User: The target is a STAS/SEC14 domain-containing protein from Chloroflexota, possibly just one domain of it.

Target sequence: MKYGFRLKENMEVDISYVSDDKIVVVKTHGYADAKSSSEMVKSIMLAMKEHRSLRCLLDHTEINFITGKTIEVFNRPEEIKNTGMPLNVRLAAVIPERYKEHFRFLETVCENRGINYRVFSNNTSAINWLKTE

Starting minibinder sequence: NDDEAEEELREFERERNEFLKDFLEKSDGSDFDKALYVVAQIIFLPFFFLFAGANDDDDEEEARRRAQ

Backbone model:
């Protein structure tokens, strides 16, 4: 299910659903900014809810991030972690090498909170992980 | 510049908070919706890194424009 997001110079998001594996597949490209990132999250959440899926592939291999000096991620997931997650969520991010350190930091933060978020360098490895269990 | 990056970060936080609030208001309270709320928070996170460094990127963009 593709939309006309390609008409803008901002980030474009392609979302599809692989029904056999129950995986929502997201591919982003372009330049991320505050509004386009929020719209991306909205679209992903709607797709996951529509398909009743908690397994998502986030393919950011063609996205251009604006990066600068090292900055700590401000994150408040501790409230959620303390209640536990009753369902098995799996989020796989496929990331180009130039952004690997930022995303691996998030992988560590999620792991410490019991959240299944993992970073991969290619779609095949990510999909294989998302299919387990 | 720092002011532009700070405004972009502030706008991002506002967009995120409004989305999460709206999601909770419309949620049926199920375990599925609770899991999606966690997913939304996780997916938002990497973009905080991106907005705070725009000042250095602006300098590079400025130099590129002048070279054209």
């Amino acid at each position: 299910m593709k939309y006309g997001f390609r008409l803008k110079e901002n980030m474009e998001v392609d979302i599809s659903y692989v029904s056999d594996d129950k995986i929502v597949v997201v591919k982003t490209h372009g330049y991320a900014d505050a509004k386009s990132s929020s719209e991306m999250v909205k679209s992903i959440m709607l797709a996951m809810k529509e398909h009743r899926s908690l397994r998502c592939l986030l393919d950011h291999t063609e996205i251009n991030f604006i990066t600068g000096k090292t900055i700590e991620v401000f994150n408040r997931p501790e409230e959620i972690k303390n209640t536990g997650m009753p369902l098995n969520v799996r989020l796989a991010a496929v990331i180009p090498e130039r952004y690997k350190e930022h995303f691996r930091f998030l992988e560590t933060v999620c792991e410490n909170r019991g959240i299944n978020y993992r970073v991969f360098s290619n779609n095949t490895s990510a999909i294989n992980w998302l299919k387990t269990e | 510049n720092d002011d532009e990056a700070e405004e972009e970060l502030r706008e991002f936080e506002r967009e995120r908070n409004e989305f999460l609030k709206d999601f909770l208001e419309k949620s049926d309270g199920s375990d599925f919706d609770k899991a999606l709320y966690v997913v939304a928070q996780i997916i938002f996170l990497p973009f905080f890194f991106l907005f705070a460094g725009a000042n250095d990127d602006d300098d590079e963009e400025e130099a590129r424009r002048r070279a054209q």

Where does the binder sit?

Expert: Its second helix lies along a largely hydrophobic site that includes the target's Val41, Met45, Met48, Leu54, Leu91, Phe103 and Leu106. Its first helix rests against the target helix running from Ala34 to Met45. All structures and binding outcomes here come from computational prediction, not from experiment.

User: What does L50M do to the starting design?

Expert: The binder's Leu50, in the second helix, touches the target's loop residues Phe65 and Ile66. Predicted binding is about the same, so the starting design remains the parent sequence. Methionine keeps Phe65 and loses Ile66, and is probably similar enough in size and hydrophobicity to stand in.

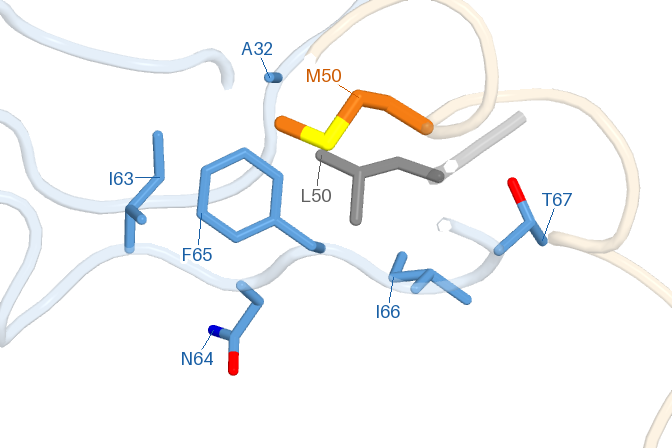
L50M near the target's Phe65 and Ile66, with the old side chain gray, the new one orange and target residues blue. These views use one predicted model apiece and draw its polar contacts as dashes; the discussion ignores those that don't recur across predictions.

User: What about E15D, F51L and D56N together?

Expert: Glu15, in the binder's first helix, meets the target's Ser38, Phe51 meets Asp33 and Ala34, and Asp56 grazes Lys69. The calculation has no preference, and the parent stays. Asp15 only brushes Ser38, Leu51 keeps both partners, and Asn56 has no lasting contact. Leucine seems able to cover for the ring at 51.

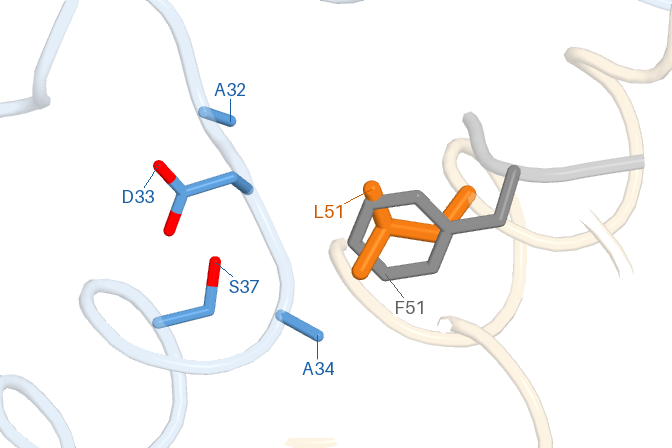
F51L beside the target's Ala32, Asp33, Ala34 and Ser37.

User: The binder's Leu45 touches the target's Val73 and Leu106. How does L45V fare?

Expert: It is predicted to bind about as well and is not kept. Valine retains Leu106 and trades Val73 for Pro77 and Ile80, apparently an even exchange.

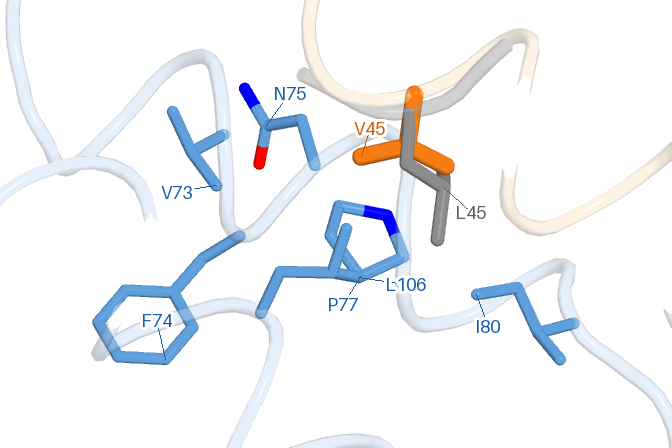
L45V among the target's Val73, Pro77, Ile80 and Leu106.

User: And a mutant with Q41M, I43L and F44N?

Expert: In the second helix, Gln41 contacts the target's Ile80, Ile43 contacts Val41 and Ile44, and Phe44 contacts Val41. Predicted binding hardly changes, so the parent stands. Met41 moves to Glu79, Leu43 adds Leu58, and Asn44 still reaches Val41. The binder settles differently and its Glu8 leaves the target, so gains and losses may cancel.

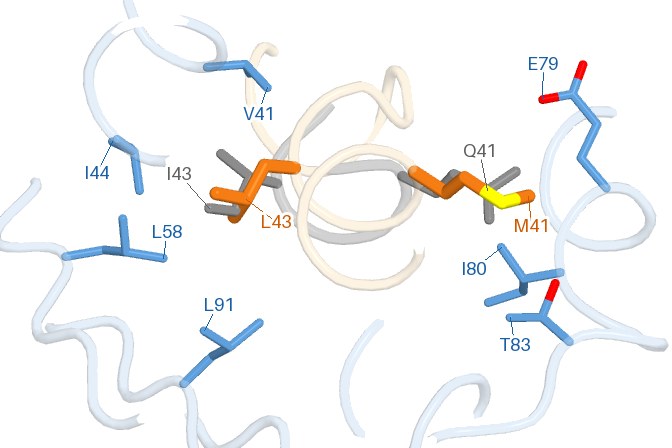
I43L and Q41M with the target's Val41, Ile44, Leu58, Glu79 and Ile80.

User: What happens with I42Q, F44L and F49Y?

Expert: The binder's Ile42 nestles among the target's Leu91, Cys110, Ile115 and Tyr117. Phe44 touches Val41, and Phe49 touches Val73 and His102. This combination is predicted to impair binding and is dropped. Gln42 retains only Ile115, Leu44 keeps Val41, and Tyr49 loses His102, while the binder repositions. A polar amide in the hydrophobic pocket at 42 is the likeliest cause, though that mutation is not tested alone.

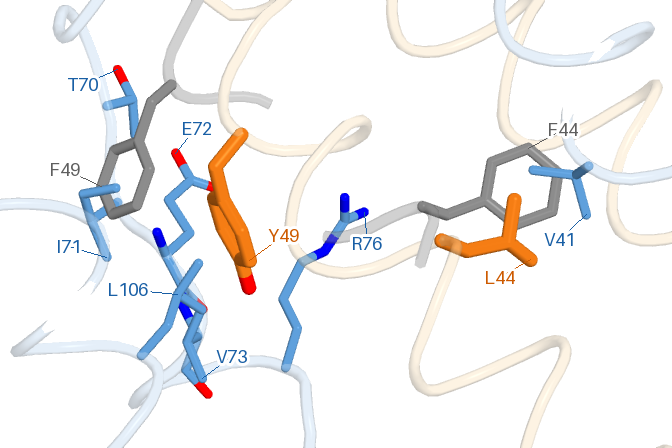
F49Y and F44L near the target's Val41, Val73 and Leu106.

User: How about F32D, D33Q and I43Y?

Expert: The binder's Phe32 spans the target's Lys49, Arg52, Ser53, Leu54 and Leu87. Its Asp33 forms a salt bridge with Lys49, and Ile43 touches Val41 and Ile44. The mutant is neither favored nor disfavored by the calculation, and is set aside. Asp32 holds only Leu54, Gln33 hydrogen-bonds to the Lys49 backbone, and Tyr43 keeps only Val41. The binder shifts and its Phe19 and Phe23 gain contacts, but it is unclear why the losses cost so little.

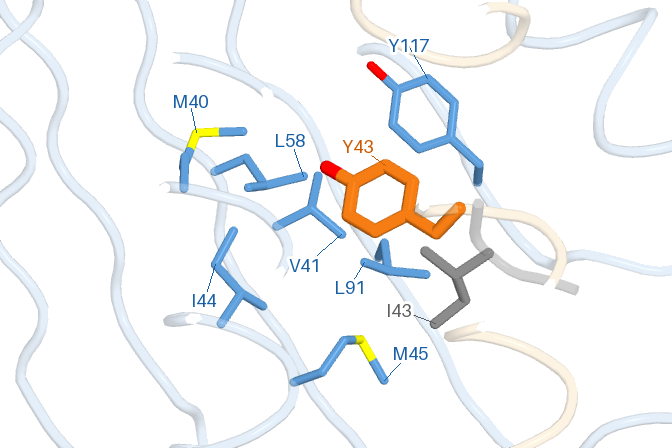
I43Y near the target's Val41, Ile44 and Met45, with the old binder laid onto the new pose.

User: Val38 of the binder rests against the target's Met85. What does V38L do?

Expert: Predicted binding stays level, and the parent is retained. The longer leucine reaches Ile115 instead, seemingly swapping one hydrophobic partner for another.

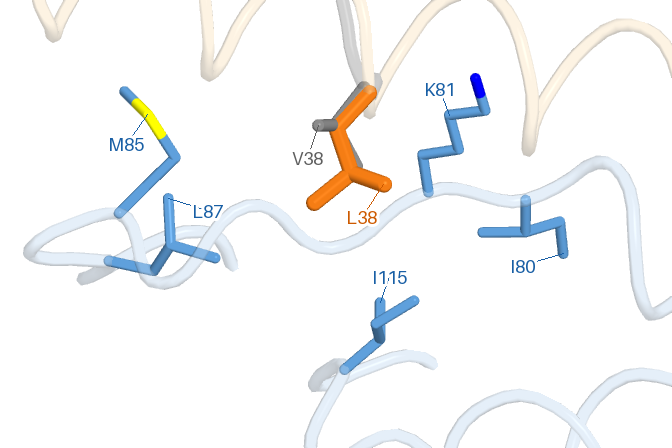
V38L with the target's Met85, Leu87 and Ile115.

User: And G53T, where the binder's glycine skims the target's Thr67, Gly68 and Lys69?

Expert: It makes no real difference to predicted binding and is not carried forward. Thr53 hydrogen-bonds to the backbone of Lys69. Such a bond at the rim may do little more than replace one with water.

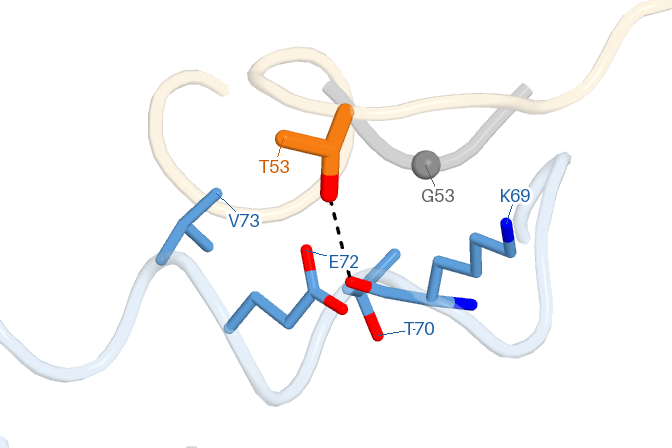
G53T near the target's Lys69 and Thr70, with the old binder laid onto the new pose.

User: The binder's Asp56 lies just within reach of the target's Lys69. What about D56G?

Expert: The calculation rates it about level with the parent, which stays. Gly56 makes no consistent contact. Like the earlier asparagine, it suggests that this charge contributes little.

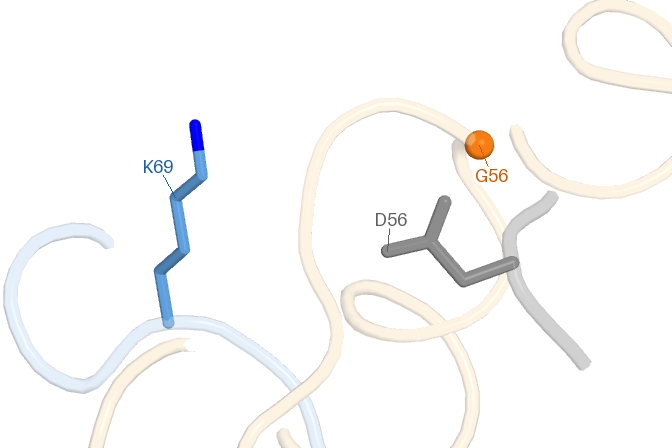
D56G beside the target's Lys69.

User: What comes of F44Q, F49L and F51M?

Expert: These binder phenylalanines touch the target's Val41, its Val73 and His102, and its Asp33 and Ala34, respectively. Predicted binding is much the same, leaving the parent in place. Gln44 only grazes Val41 and Asn75, Leu49 keeps Val73, and Met51 keeps both partners. None of the three rings appears essential.

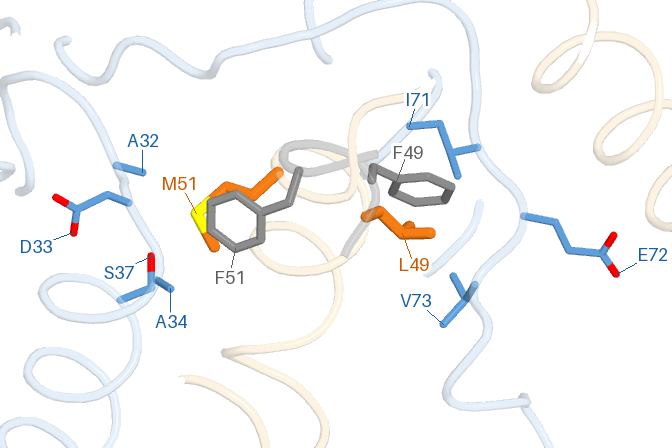
F49L and F51M with the target's Asp33, Ala34 and Val73.

User: What about E8I, F12Y and V38A?

Expert: In the first helix, Glu8 hydrogen-bonds to the backbone of the target's Ala34 but sits near the like-charged Asp33. Phe12 touches Ala34 and Ser37, and Val38, in the second helix, touches Met85. The mutant is predicted to bind similarly and is not adopted. The binder moves, with Ile8 just brushing Ile66, while Tyr12 and Ala38 keep the old partners. Relief from repulsion may offset the lost hydrogen bond.

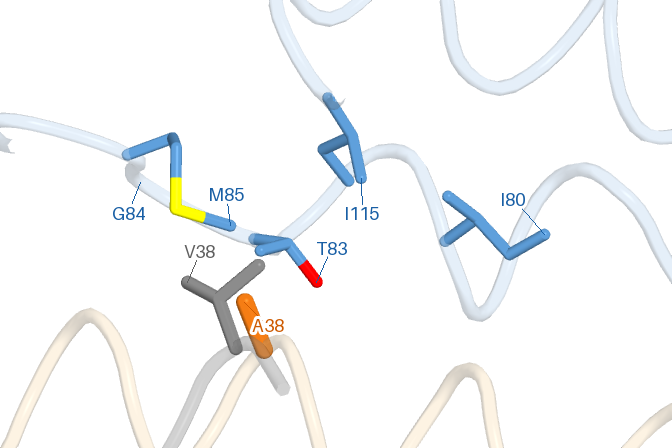
V38A near the target's Ile80, Met85 and Ile115.

User: Back at the binder's Leu50, next to the target's Phe65 and Ile66, what does L50F do?

Expert: It is predicted to improve binding, and this mutant becomes the parent sequence. Phe50 keeps Phe65, gives up Ile66 and reaches Tyr99 and Phe103. The ring probably bridges these aromatic target residues more fully than leucine or methionine does in this setting.

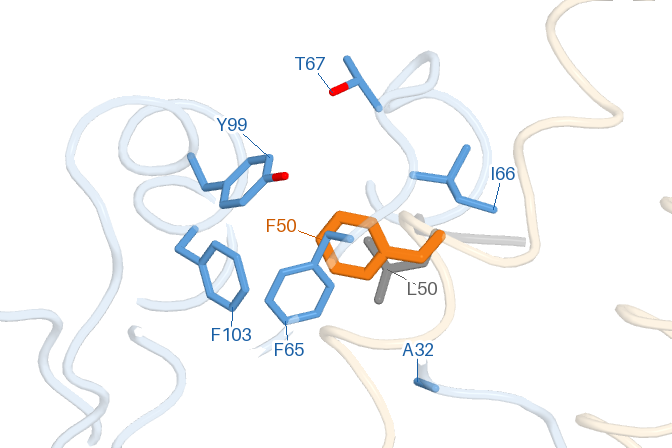
L50F among the target's Phe65, Ile66, Tyr99 and Phe103.

User: On that parent, what do E15L, P46Q and F49E do?

Expert: The binder's Glu15 touches the target's Ser38, Pro46 touches Phe103 and Leu106, and Phe49 now touches Thr70, Val73, His102 and Phe103. Predicted binding is stronger, so all three mutations join the parent sequence.

Leu15 covers Ala34 as well as Ser38, Gln46 hydrogen-bonds to His60 and Tyr117, and Glu49 retains only Phe103. The binder's Phe50 also gains His60 and Ile63 while losing Tyr99. Glutamine plausibly satisfies polar groups within the hydrophobic site, and unlike proline it has a backbone NH for helical hydrogen bonding. Still, no one mutation can be given the credit.

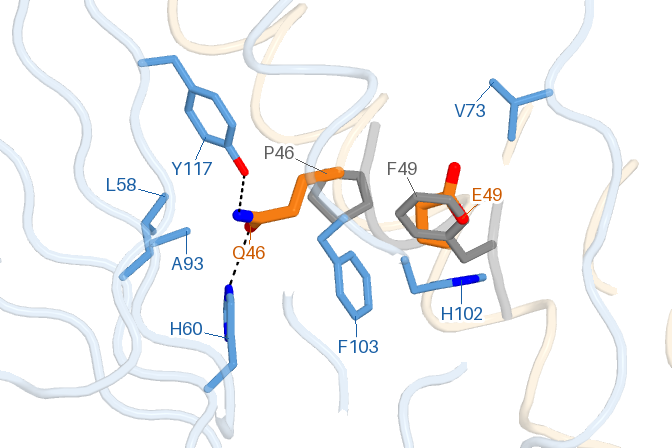
F49E and P46Q with the target's His60, His102, Phe103 and Tyr117.

User: Glu11, in the binder's first helix, contacts the target's Ala34. How does E11D compare?

Expert: Predicted binding is essentially unchanged, and the parent stays. The shorter aspartate scarcely reaches Ala34, which suggests the contact is a minor one.

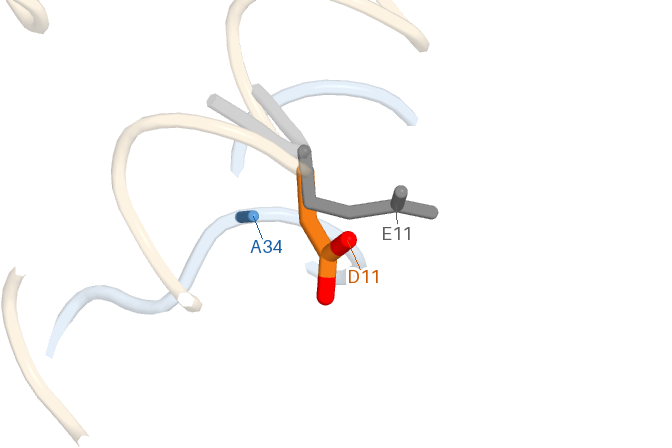
E11D beside the target's Ala34.

User: The binder's Leu45 now lies against the target's Ile80 and Leu106. What about L45E?

Expert: This mutant is predicted to bind about as well as the parent, which it does not replace. Glu45 keeps Leu106 and loses Ile80. With valine also tolerated earlier, the position may be exposed enough for a carboxylate to stay in water.

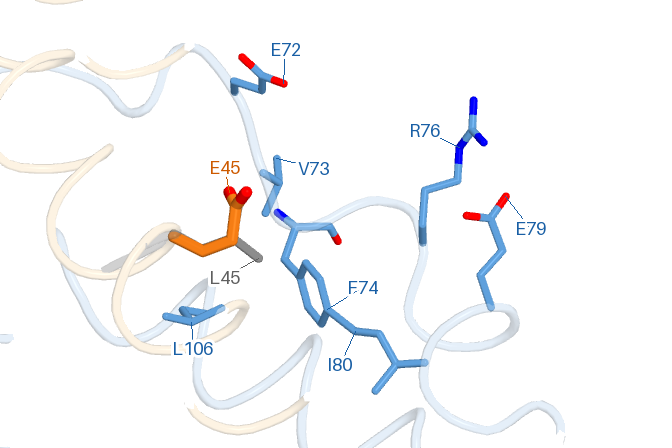
L45E near the target's Arg76, Ile80 and Leu106.

User: And F12L, L15F and A54S?

Expert: The binder's Phe12 touches the target's Ala34 and Ser37, Leu15 touches Ala34 and Ser38, and Ala54 has no regular partner. The calculation leans neither way, so the parent is kept. Leu12 loses Ser37, Phe15 adds Lys35, and Ser54 brushes His102. Moving the ring one helical turn probably covers a similar amount of surface.

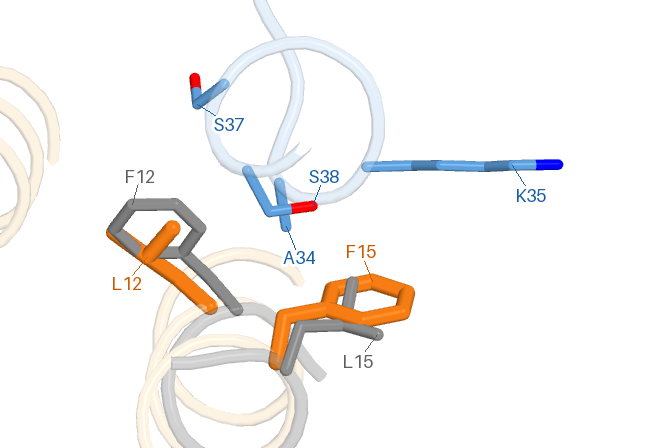
L15F and F12L along the target's Ala34, Lys35, Ser37 and Ser38.

User: The binder's Phe50 now contacts the target's His60, Ile63, Phe65, Ile95 and Phe103. What does F50L do?

Expert: Predicted binding is about the same, and Phe50 stays. Leucine keeps only Phe65, so the contacts do not explain the result. The ring's earlier advantage may depend on context, mattering less once Leu15, Gln46 and Glu49 are present.

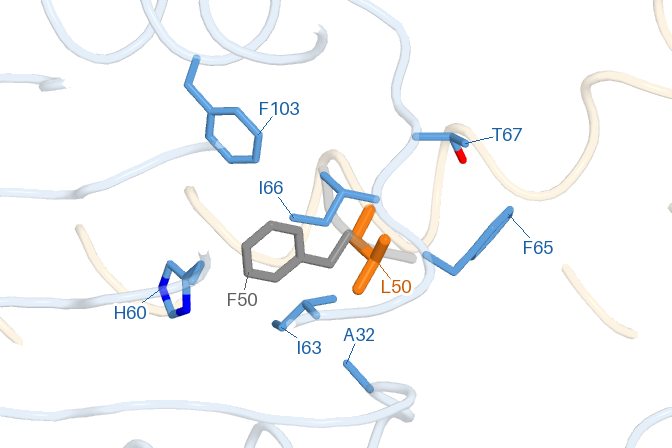
F50L among the target's His60, Ile63, Phe65 and Phe103.

User: Which design is best overall?

Expert: The one carrying L50F, E15L, P46Q and F49E. It is predicted to bind far better than the starting design, and its interface is modelled with confidence.

Final sequence: NDDEAEEELREFERLRNEFLKDFLEKSDGSDFDKALYVVAQIIFLQFFEFFAGANDDDDEEEARRRAQ

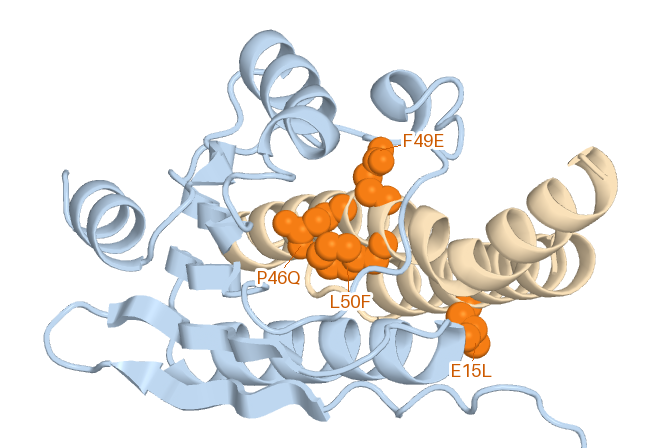
The whole final complex, with the target pale blue, the binder pale orange and side chains that differ from the start as orange spheres.

User: What does this target want from a binder?

Expert: The predictions favor a hydrophobic face on the second helix. The binder's Leu36 and Val39 meet the target's Met45 and Met48, Ile42 fills the pocket by Leu91 and Ile115, and Phe47 lies against Met40 and His60. Positions 36, 39 and 47 are never varied, so their importance is inferred from contacts alone.

The calculation also favors Gln46, hydrogen-bonded to the target's His60 and Tyr117, as a set with Leu15 over Ala34 and Ser38 and with Glu49. Position 50 suits a hydrophobic side chain near Phe65: phenylalanine is preferred at first, though leucine does about as well in the final setting.

Binder positions 11, 38, 44, 45, 51, 53 and 56 accept the replacements tried with little predicted effect, and extra contacts at the rim are no guarantee of a gain. The main thing to avoid is probably a polar side chain at 42, although the evidence comes from a mutant with two other changes.